# A minibinder against a CGNR zinc finger domain-containing protein

The target was a CGNR zinc finger domain-containing protein from Alphaproteobacteria.

Target sequence: MAVSLPRPVSAIRLDGGRLAIDFANTIHDRFAADVEDYIATPERYVEWARRSGAIAVGEAIDVSRLEGESEGLMADVRSLRDATYRLLSACVDVAPLPEGPLLVANAWLLRARQSQSLTDDGLLRLLANPEDLRIPLKRIVLDLVDTMAGARAGEFKLKRCANQSSCGWIFADTSKNGRRRWCAMQTCGTASKSEARRHRR

Starting binder: MSSLSDPVLEARYTDDDVTIDIYVEFEGSTDDYRVYYARQKLRSPSGRVRRFLLTLEASADADPRDLVEEAKRQISDMYERFLRER

Backbone model:
Amino acid sequence: MAVSLPRPVSAIRLDGGRLAIDFANTIHDRFAADVEDYIATPERYVEWARRSGAIAVGEAIDVSRLEGESEGLMADVRSLRDATYRLLSACVDVAPLPEGPLLVANAWLLRARQSQSLTDDGLLRLLANPEDLRIPLKRIVLDLVDTMAGARAGEFKLKRCANQSSCGWIFADTSKNGRRRWCAMQTCGTASKSEARRHRR
Amino acid sequence: MSSLSDPVLEARYTDDDVTIDIYVEFEGSTDDYRVYYARQKLRSPSGRVRRFLLTLEASADADPRDLVEEAKRQISDMYERFLRER
């Protein structure tokens, strides 16, 4: 029998409510024996980054560079994803931020800030650079800072999915009563919707 | 809730130096939401090939030919940069 093919990137839900949360959730069933990394390859990382908004509209990425940089790039992806999850988890638990993840995030934050410019529309933006395969990671860490600040300010509550035996996903609960318990209705519970960036009104 | 569909090739432009494929993805539960992107292949005068991924802003009723023209405009800037590599 042929080896099972990974789930297509198009089937990955973006239900965490924030870019950094969606990035942390690119590990499927984190606590299960058959854990799945949705973005285990450079091509899947880029495709996920496009779909999630980690690559901004109008940004070009030189995907021909993936062949030469794949091992180092994917190590960076995994490192920041682990740090992002652990920092968000500490926020969920109202616990001190762990030192290792904080060092990783701060190194990326420095890189992201060094890539920003004040543009002629008066906004601070990441500089366009098709050769920089790590622009998505820079955007993610900037969103992580905003996400943690918003949670601390009470703008939403960060939660872990109630299915703790396998899922492990984190989400931002923006429901009016604060009672959302699951990351997605159809897979982990009966709750129906999330305040994902793709929500349309 | 919904996930986006698998990508569908909506339009293709080709000349000697450039290929541009426009893809669309749909949110399965609403017809109002579409995501467009381009995959571009660019050949320099020296024969080197570069491949780019470009996200596009477009309304649900966008004409794919307009999206090709937008991608061509943005690739012109990238092509100029590519020619200046040392």

All structures and binding effects here were computed, not measured, and may be mistaken.

## The binder's N-terminus and sheet

The first variant, M1Y with R51N, underperformed the starting template in silico. Binder Met1 had grazed target Arg13 and Gln186, whereas Tyr1 lay against target Leu14. On strand 4, Asn51 still hydrogen-bonded to target Val63 and Ser64, but binder Leu53 moved from target Arg50 to Val63. These changes did not clearly explain the decline.

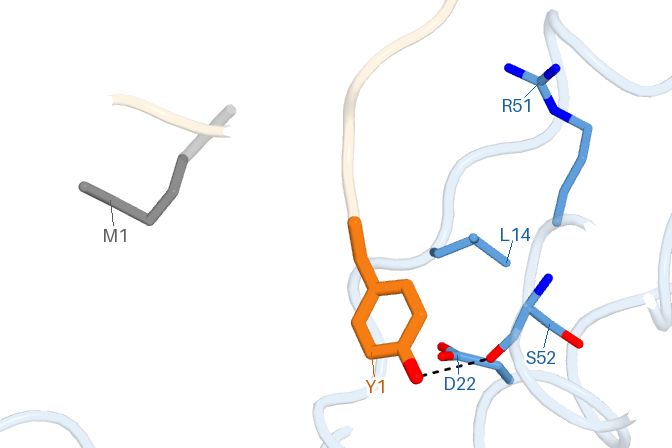
M1Y near target Leu14, Asp22, Arg51 and Ser52, with the old binder overlaid on the new pose (old side chain gray, new orange, target blue). Dashes in these pictures mark polar contacts in a single prediction; the text goes by what most predictions agree on, which may be fewer bonds.

With Y33Q, F52R and L54R, computed binding went down sharply, and no reliable pose emerged. Binder Tyr33 had made no steady contact, but Phe52 had rested on target Asp62 and Pro130, and Leu54 on target Gly58 to Ala60. Charged arginines may have been poor substitutes for this nonpolar packing.

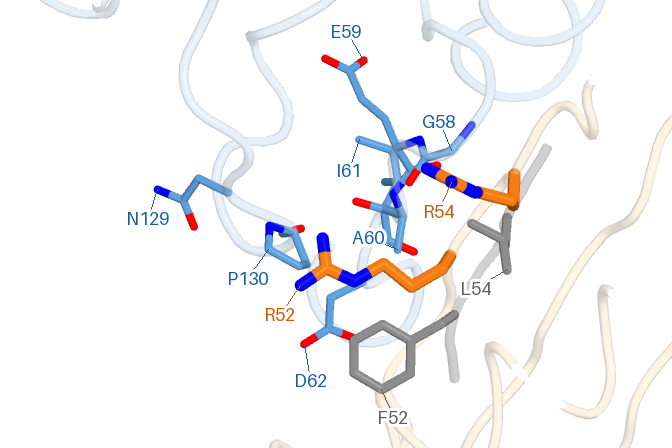
F52R and L54R overlaid on the earlier pose, with target Gly58 to Asp62, Asn129 and Pro130.

Y37L, A58V and Q74R together were expected to enhance affinity, and this variant became the template. On strand 3, Leu37 packed against target Arg50 as tyrosine had, while binder position 58 had no steady contact before or after. In the helix, Gln74 had only brushed target Gly58; the longer Arg74 packed against it and hydrogen-bonded to its backbone. The pose also shifted, and binder Glu27 took over from Glu25 in a salt bridge with target Arg50. The new bond and the shift may both have helped.

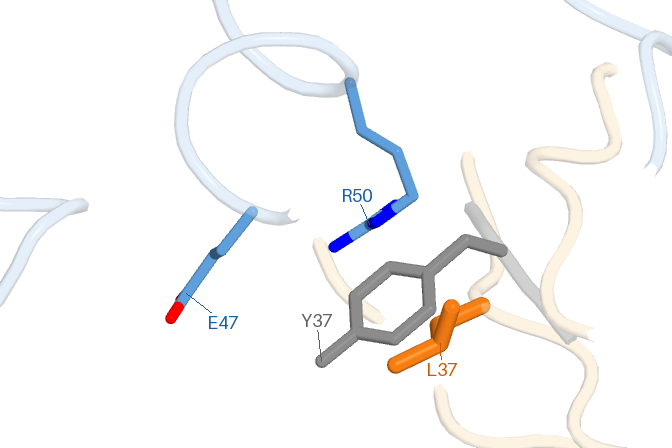
Y37L beside target Glu47 and Arg50.

## Strand 4, the helix and the N-terminal loop

A variant carrying M1G, L54M and M78S outperformed the template in silico and replaced it. Binder position 1 had no steady contact either way. Leu54 had packed on target Gly58 and Ala60, and Met54 kept only Ala60. Met78 had lain against target Pro130 and Glu131, whereas the small Ser78 just grazed Pro130. The contacts thinned, so they did not account for the gain.

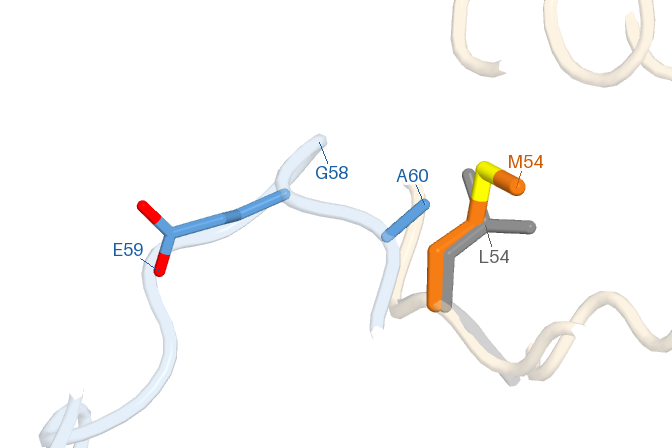
L54M beside target Gly58, Glu59 and Ala60.

Computed binding went up with S5D and Y79I, which were both carried forward. Neither position, in the N-terminal loop or the helix, touched the target steadily before or after. Elsewhere, binder Glu27 added a salt bridge to target Arg51, and Met54 settled against target Gly58, suggesting an indirect effect on how the binder sat.

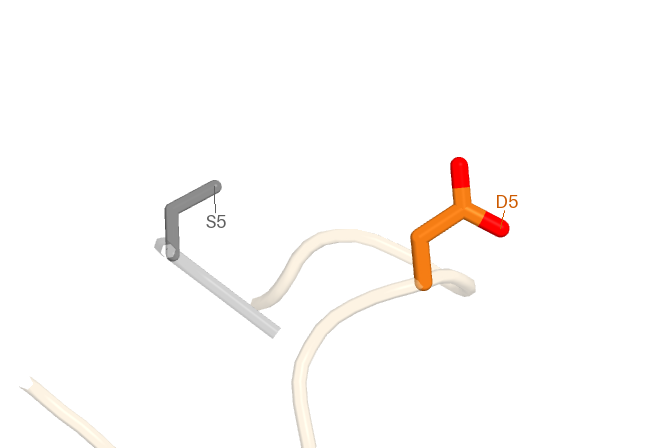
S5D with the old binder overlaid on the new pose and no target residue near enough to draw.

## Along the paired backbones

R51S with E57R left predicted affinity about the same, and the template was kept. Like the arginine, binder Ser51 paired its backbone with target Val63 and Ser64, while Arg57 lay on target Val57 as glutamate had. Backbone pairing needs no particular side chain, which may explain the tolerance at position 51.

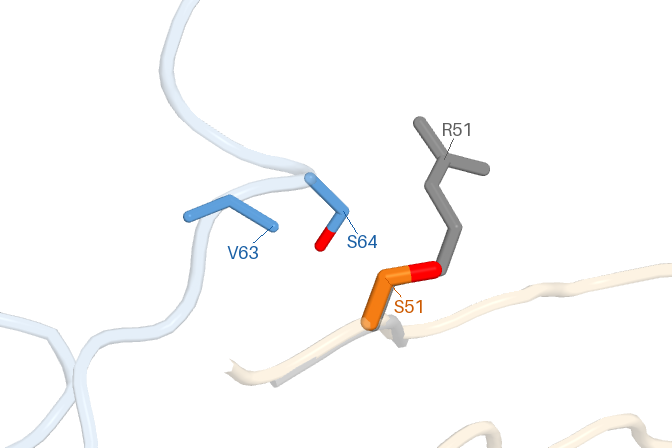
R51S beside target Val63 and Ser64.

The combination of F52Y, T55D and E57R was expected to reduce affinity greatly. Binder Tyr52 kept phenylalanine's contacts with target Asp62 and Pro130 but lost Ile61. Asp55 retained the backbone bond to target Gly58 and turned threonine's hydrogen bond with target Arg50 into a salt bridge, while binder Glu27 lost its bridge to target Arg51. Arg57 stayed on target Val57. Since E57R had been tolerated alongside R51S, the likelier causes were the added hydroxyl at 52 or the new charge at 55.

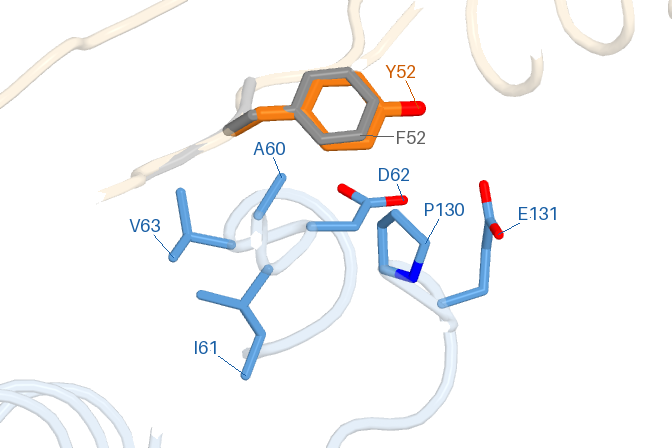
F52Y among target Ala60 to Val63, Pro130 and Glu131.

## Around target Arg50, Arg51 and Pro130

E27D, F52M and S78M underperformed badly in silico, yielding no dependable pose. In the template, binder Glu27 on strand 2 bridged target Arg50 and Arg51, Phe52 covered target Ile61, Asp62 and Pro130, and Ser78 grazed that proline. Aspartate may have been too short for the bridges, and methionine a poor stand-in for the flat ring.

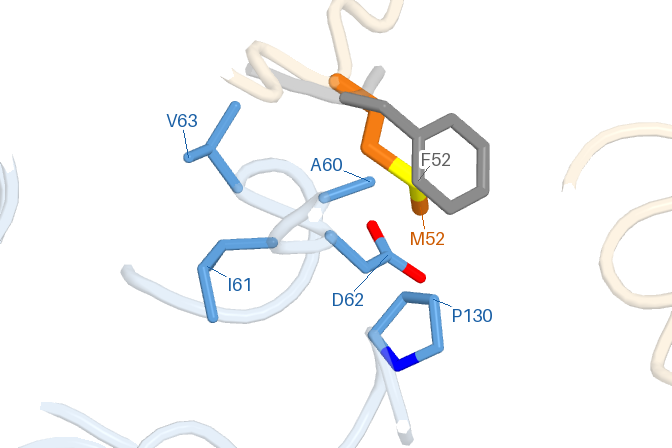
F52M overlaid on the earlier pose, with target Ala60 to Val63 and Pro130.

For E27F with T55M, computed binding fell steeply, and the binder could not be placed with confidence. Binder Glu27 and Thr55 had both made polar bonds to target Arg50. Nonpolar replacements probably left that arginine short of partners.

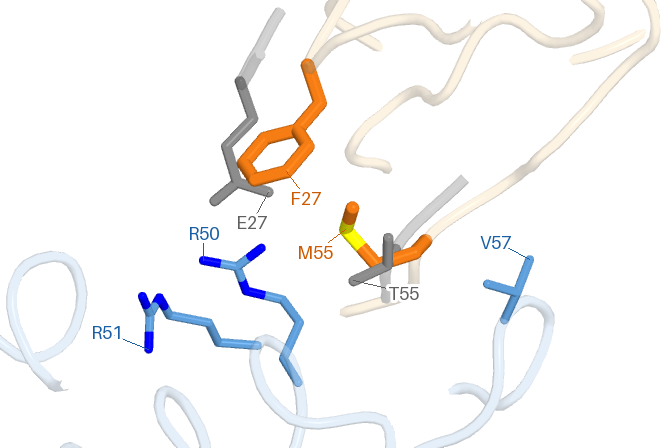
T55M and E27F near target Arg50, Arg51 and Val57.

A large loss of affinity was predicted for E27I, F52M and I75R, again without a trustworthy pose. The variant gave up the charge of binder Glu27 and the ring of Phe52, and put a long, charged side chain where Ile75 had lightly touched target Ala60. Any of these could have been responsible.

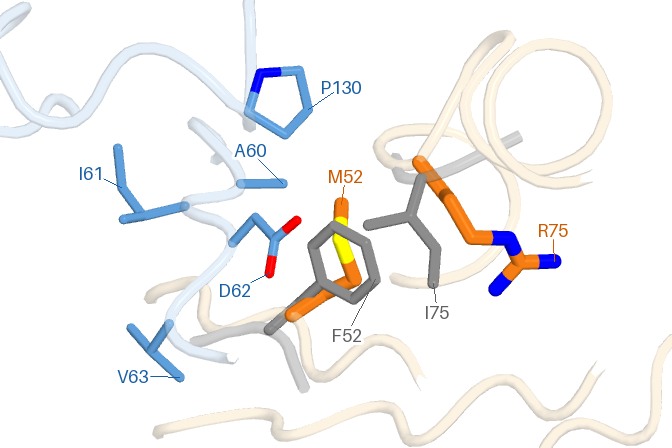
F52M and I75R near target Ala60 to Val63 and Pro130.

The variant with E27D, L56F and E57Q fell far below the template in silico, and its pose was uncertain. Binder Leu56 had skimmed target Val57, and Glu57 had packed on it. Shortening Glu27 was again a plausible cause, although a bulkier residue at 56 could also have disturbed the strand.

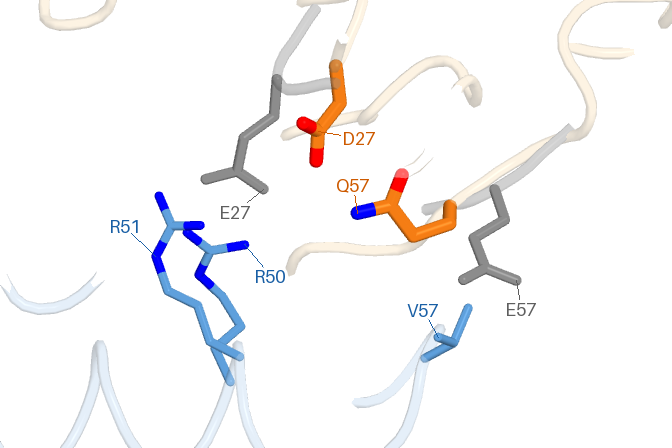
E27D and E57Q overlaid on the earlier pose, with target Arg50, Arg51 and Val57.

## Around target Ile61 and Val63

V49Y, L53Y and E57M sent computed binding down by a wide margin. Binder Tyr49 packed on target Ser64, which valine had only grazed. Tyr53 kept leucine's backbone bond to target Ile61 and its packing on Val63, and Met57 stayed on target Val57. Binder Met54 lost touch with target Gly58, but the contacts otherwise offered little explanation for so large a drop.

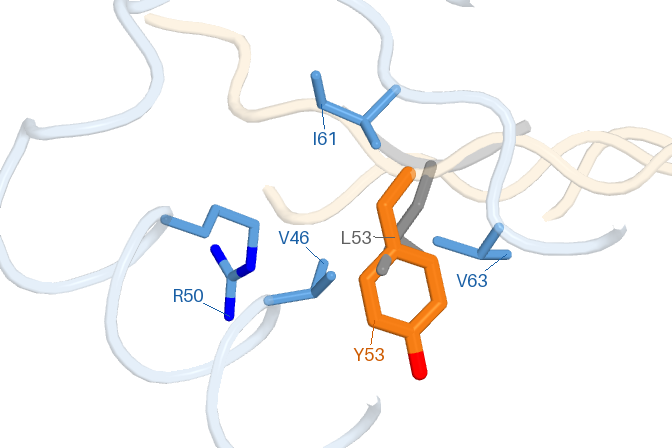
L53Y among target Val46, Arg50, Ile61 and Val63.

With L53N, L56I and R81W, affinity was expected to be much reduced, and no credible pose was found. Polar asparagine may have suited target Val63 less well than binder Leu53 did, while tryptophan could not form the salt bridge from binder Arg81 to target Glu131. Leu56 had made only a glancing contact with target Val57.

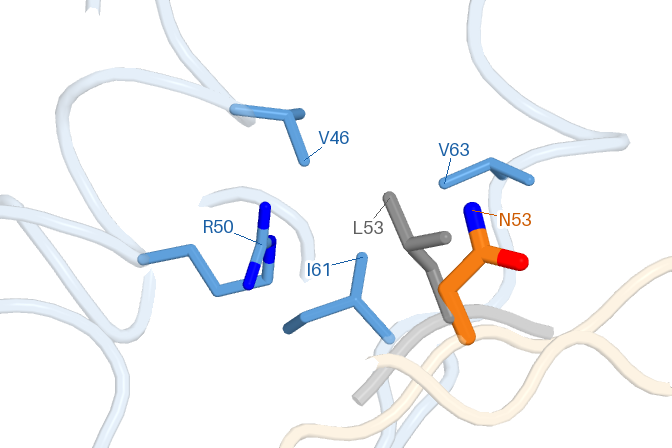
L53N overlaid on the earlier pose, with target Val46, Arg50, Ile61 and Val63.

## The sheet facing target Arg50

E27W with L53M underperformed in silico. Binder Trp27 packed on target Arg50 in place of glutamate's salt bridges. Met53 kept leucine's contacts with target Ile61 and Val63 and also reached that arginine, which lost its contacts with binder Leu37 and Thr55. The new packing apparently did not make up for the lost interactions.

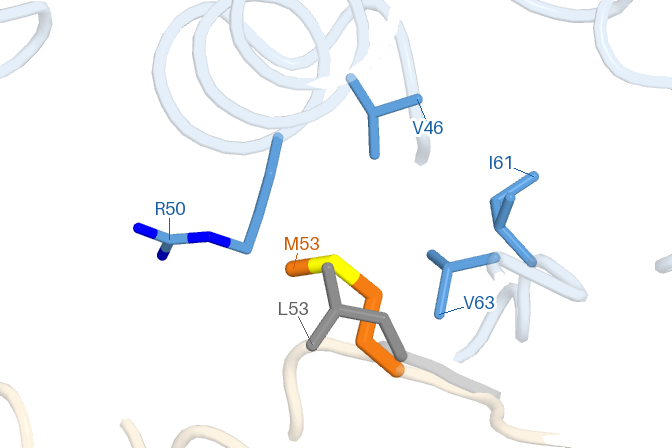
L53M among target Val46, Arg50, Ile61 and Val63.

Computed binding went down for E27Q with E57M. Binder Met57 lay on target Val57 as glutamate had, but Gln27 made no salt bridges and only brushed target Arg50. Glutamine is about the size of glutamate, so the result pointed to the missing charge, though E57M may have contributed.

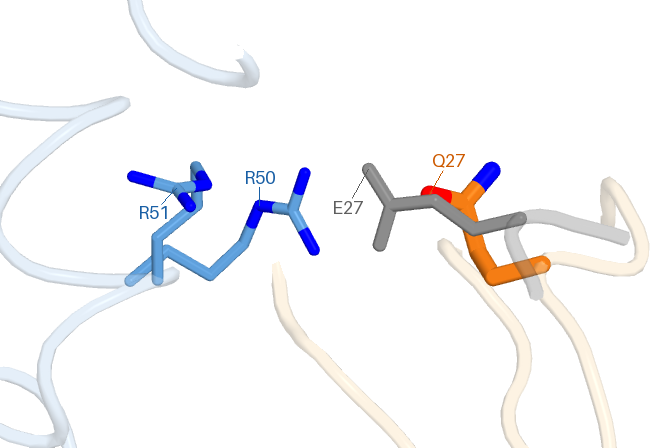
E27Q beside target Arg50 and Arg51.

## What the predictions favored

The best design was the template carrying M1G, S5D, Y37L, L54M, A58V, Q74R, M78S and Y79I. It far outperformed the starting binder in silico, and its interface was modelled with confidence.

Final binder: GSSLDDPVLEARYTDDDVTIDIYVEFEGSTDDYRVYLARQKLRSPSGRVRRFLMTLEVSADADPRDLVEEAKRRISDSIERFLRER

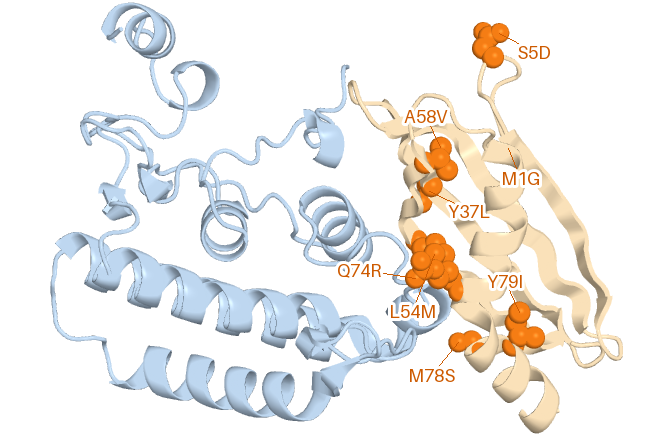
The final complex, with the target pale blue, the binder pale orange and side chains that differ from the start as orange spheres.

The predictions favored an edge strand whose backbone at binder positions 51, 53 and 55 paired with target Val63 and Ser64, Ile61, and Gly58, respectively. The preferred side chains were phenylalanine at 52 against target Ile61, Asp62 and Pro130, leucine at 53 against target Val63, and methionine at 54 over target Gly58 and Ala60. Target Arg50 was best met by binder Leu37, the hydroxyl of Thr55 and the full-length acid of Glu27, which also reached target Arg51. Binder arginines at 50, 74 and 81 engaged target Asp62, the Gly58 backbone and Glu131, respectively.

Positions 51 and 57 tolerated serine and arginine together. The changes to avoid were shortening or neutralizing binder Glu27 and replacing Phe52, Leu53 or Thr55. Every variant that did so lowered computed binding, although each carried other replacements, so these preferences remained inferences.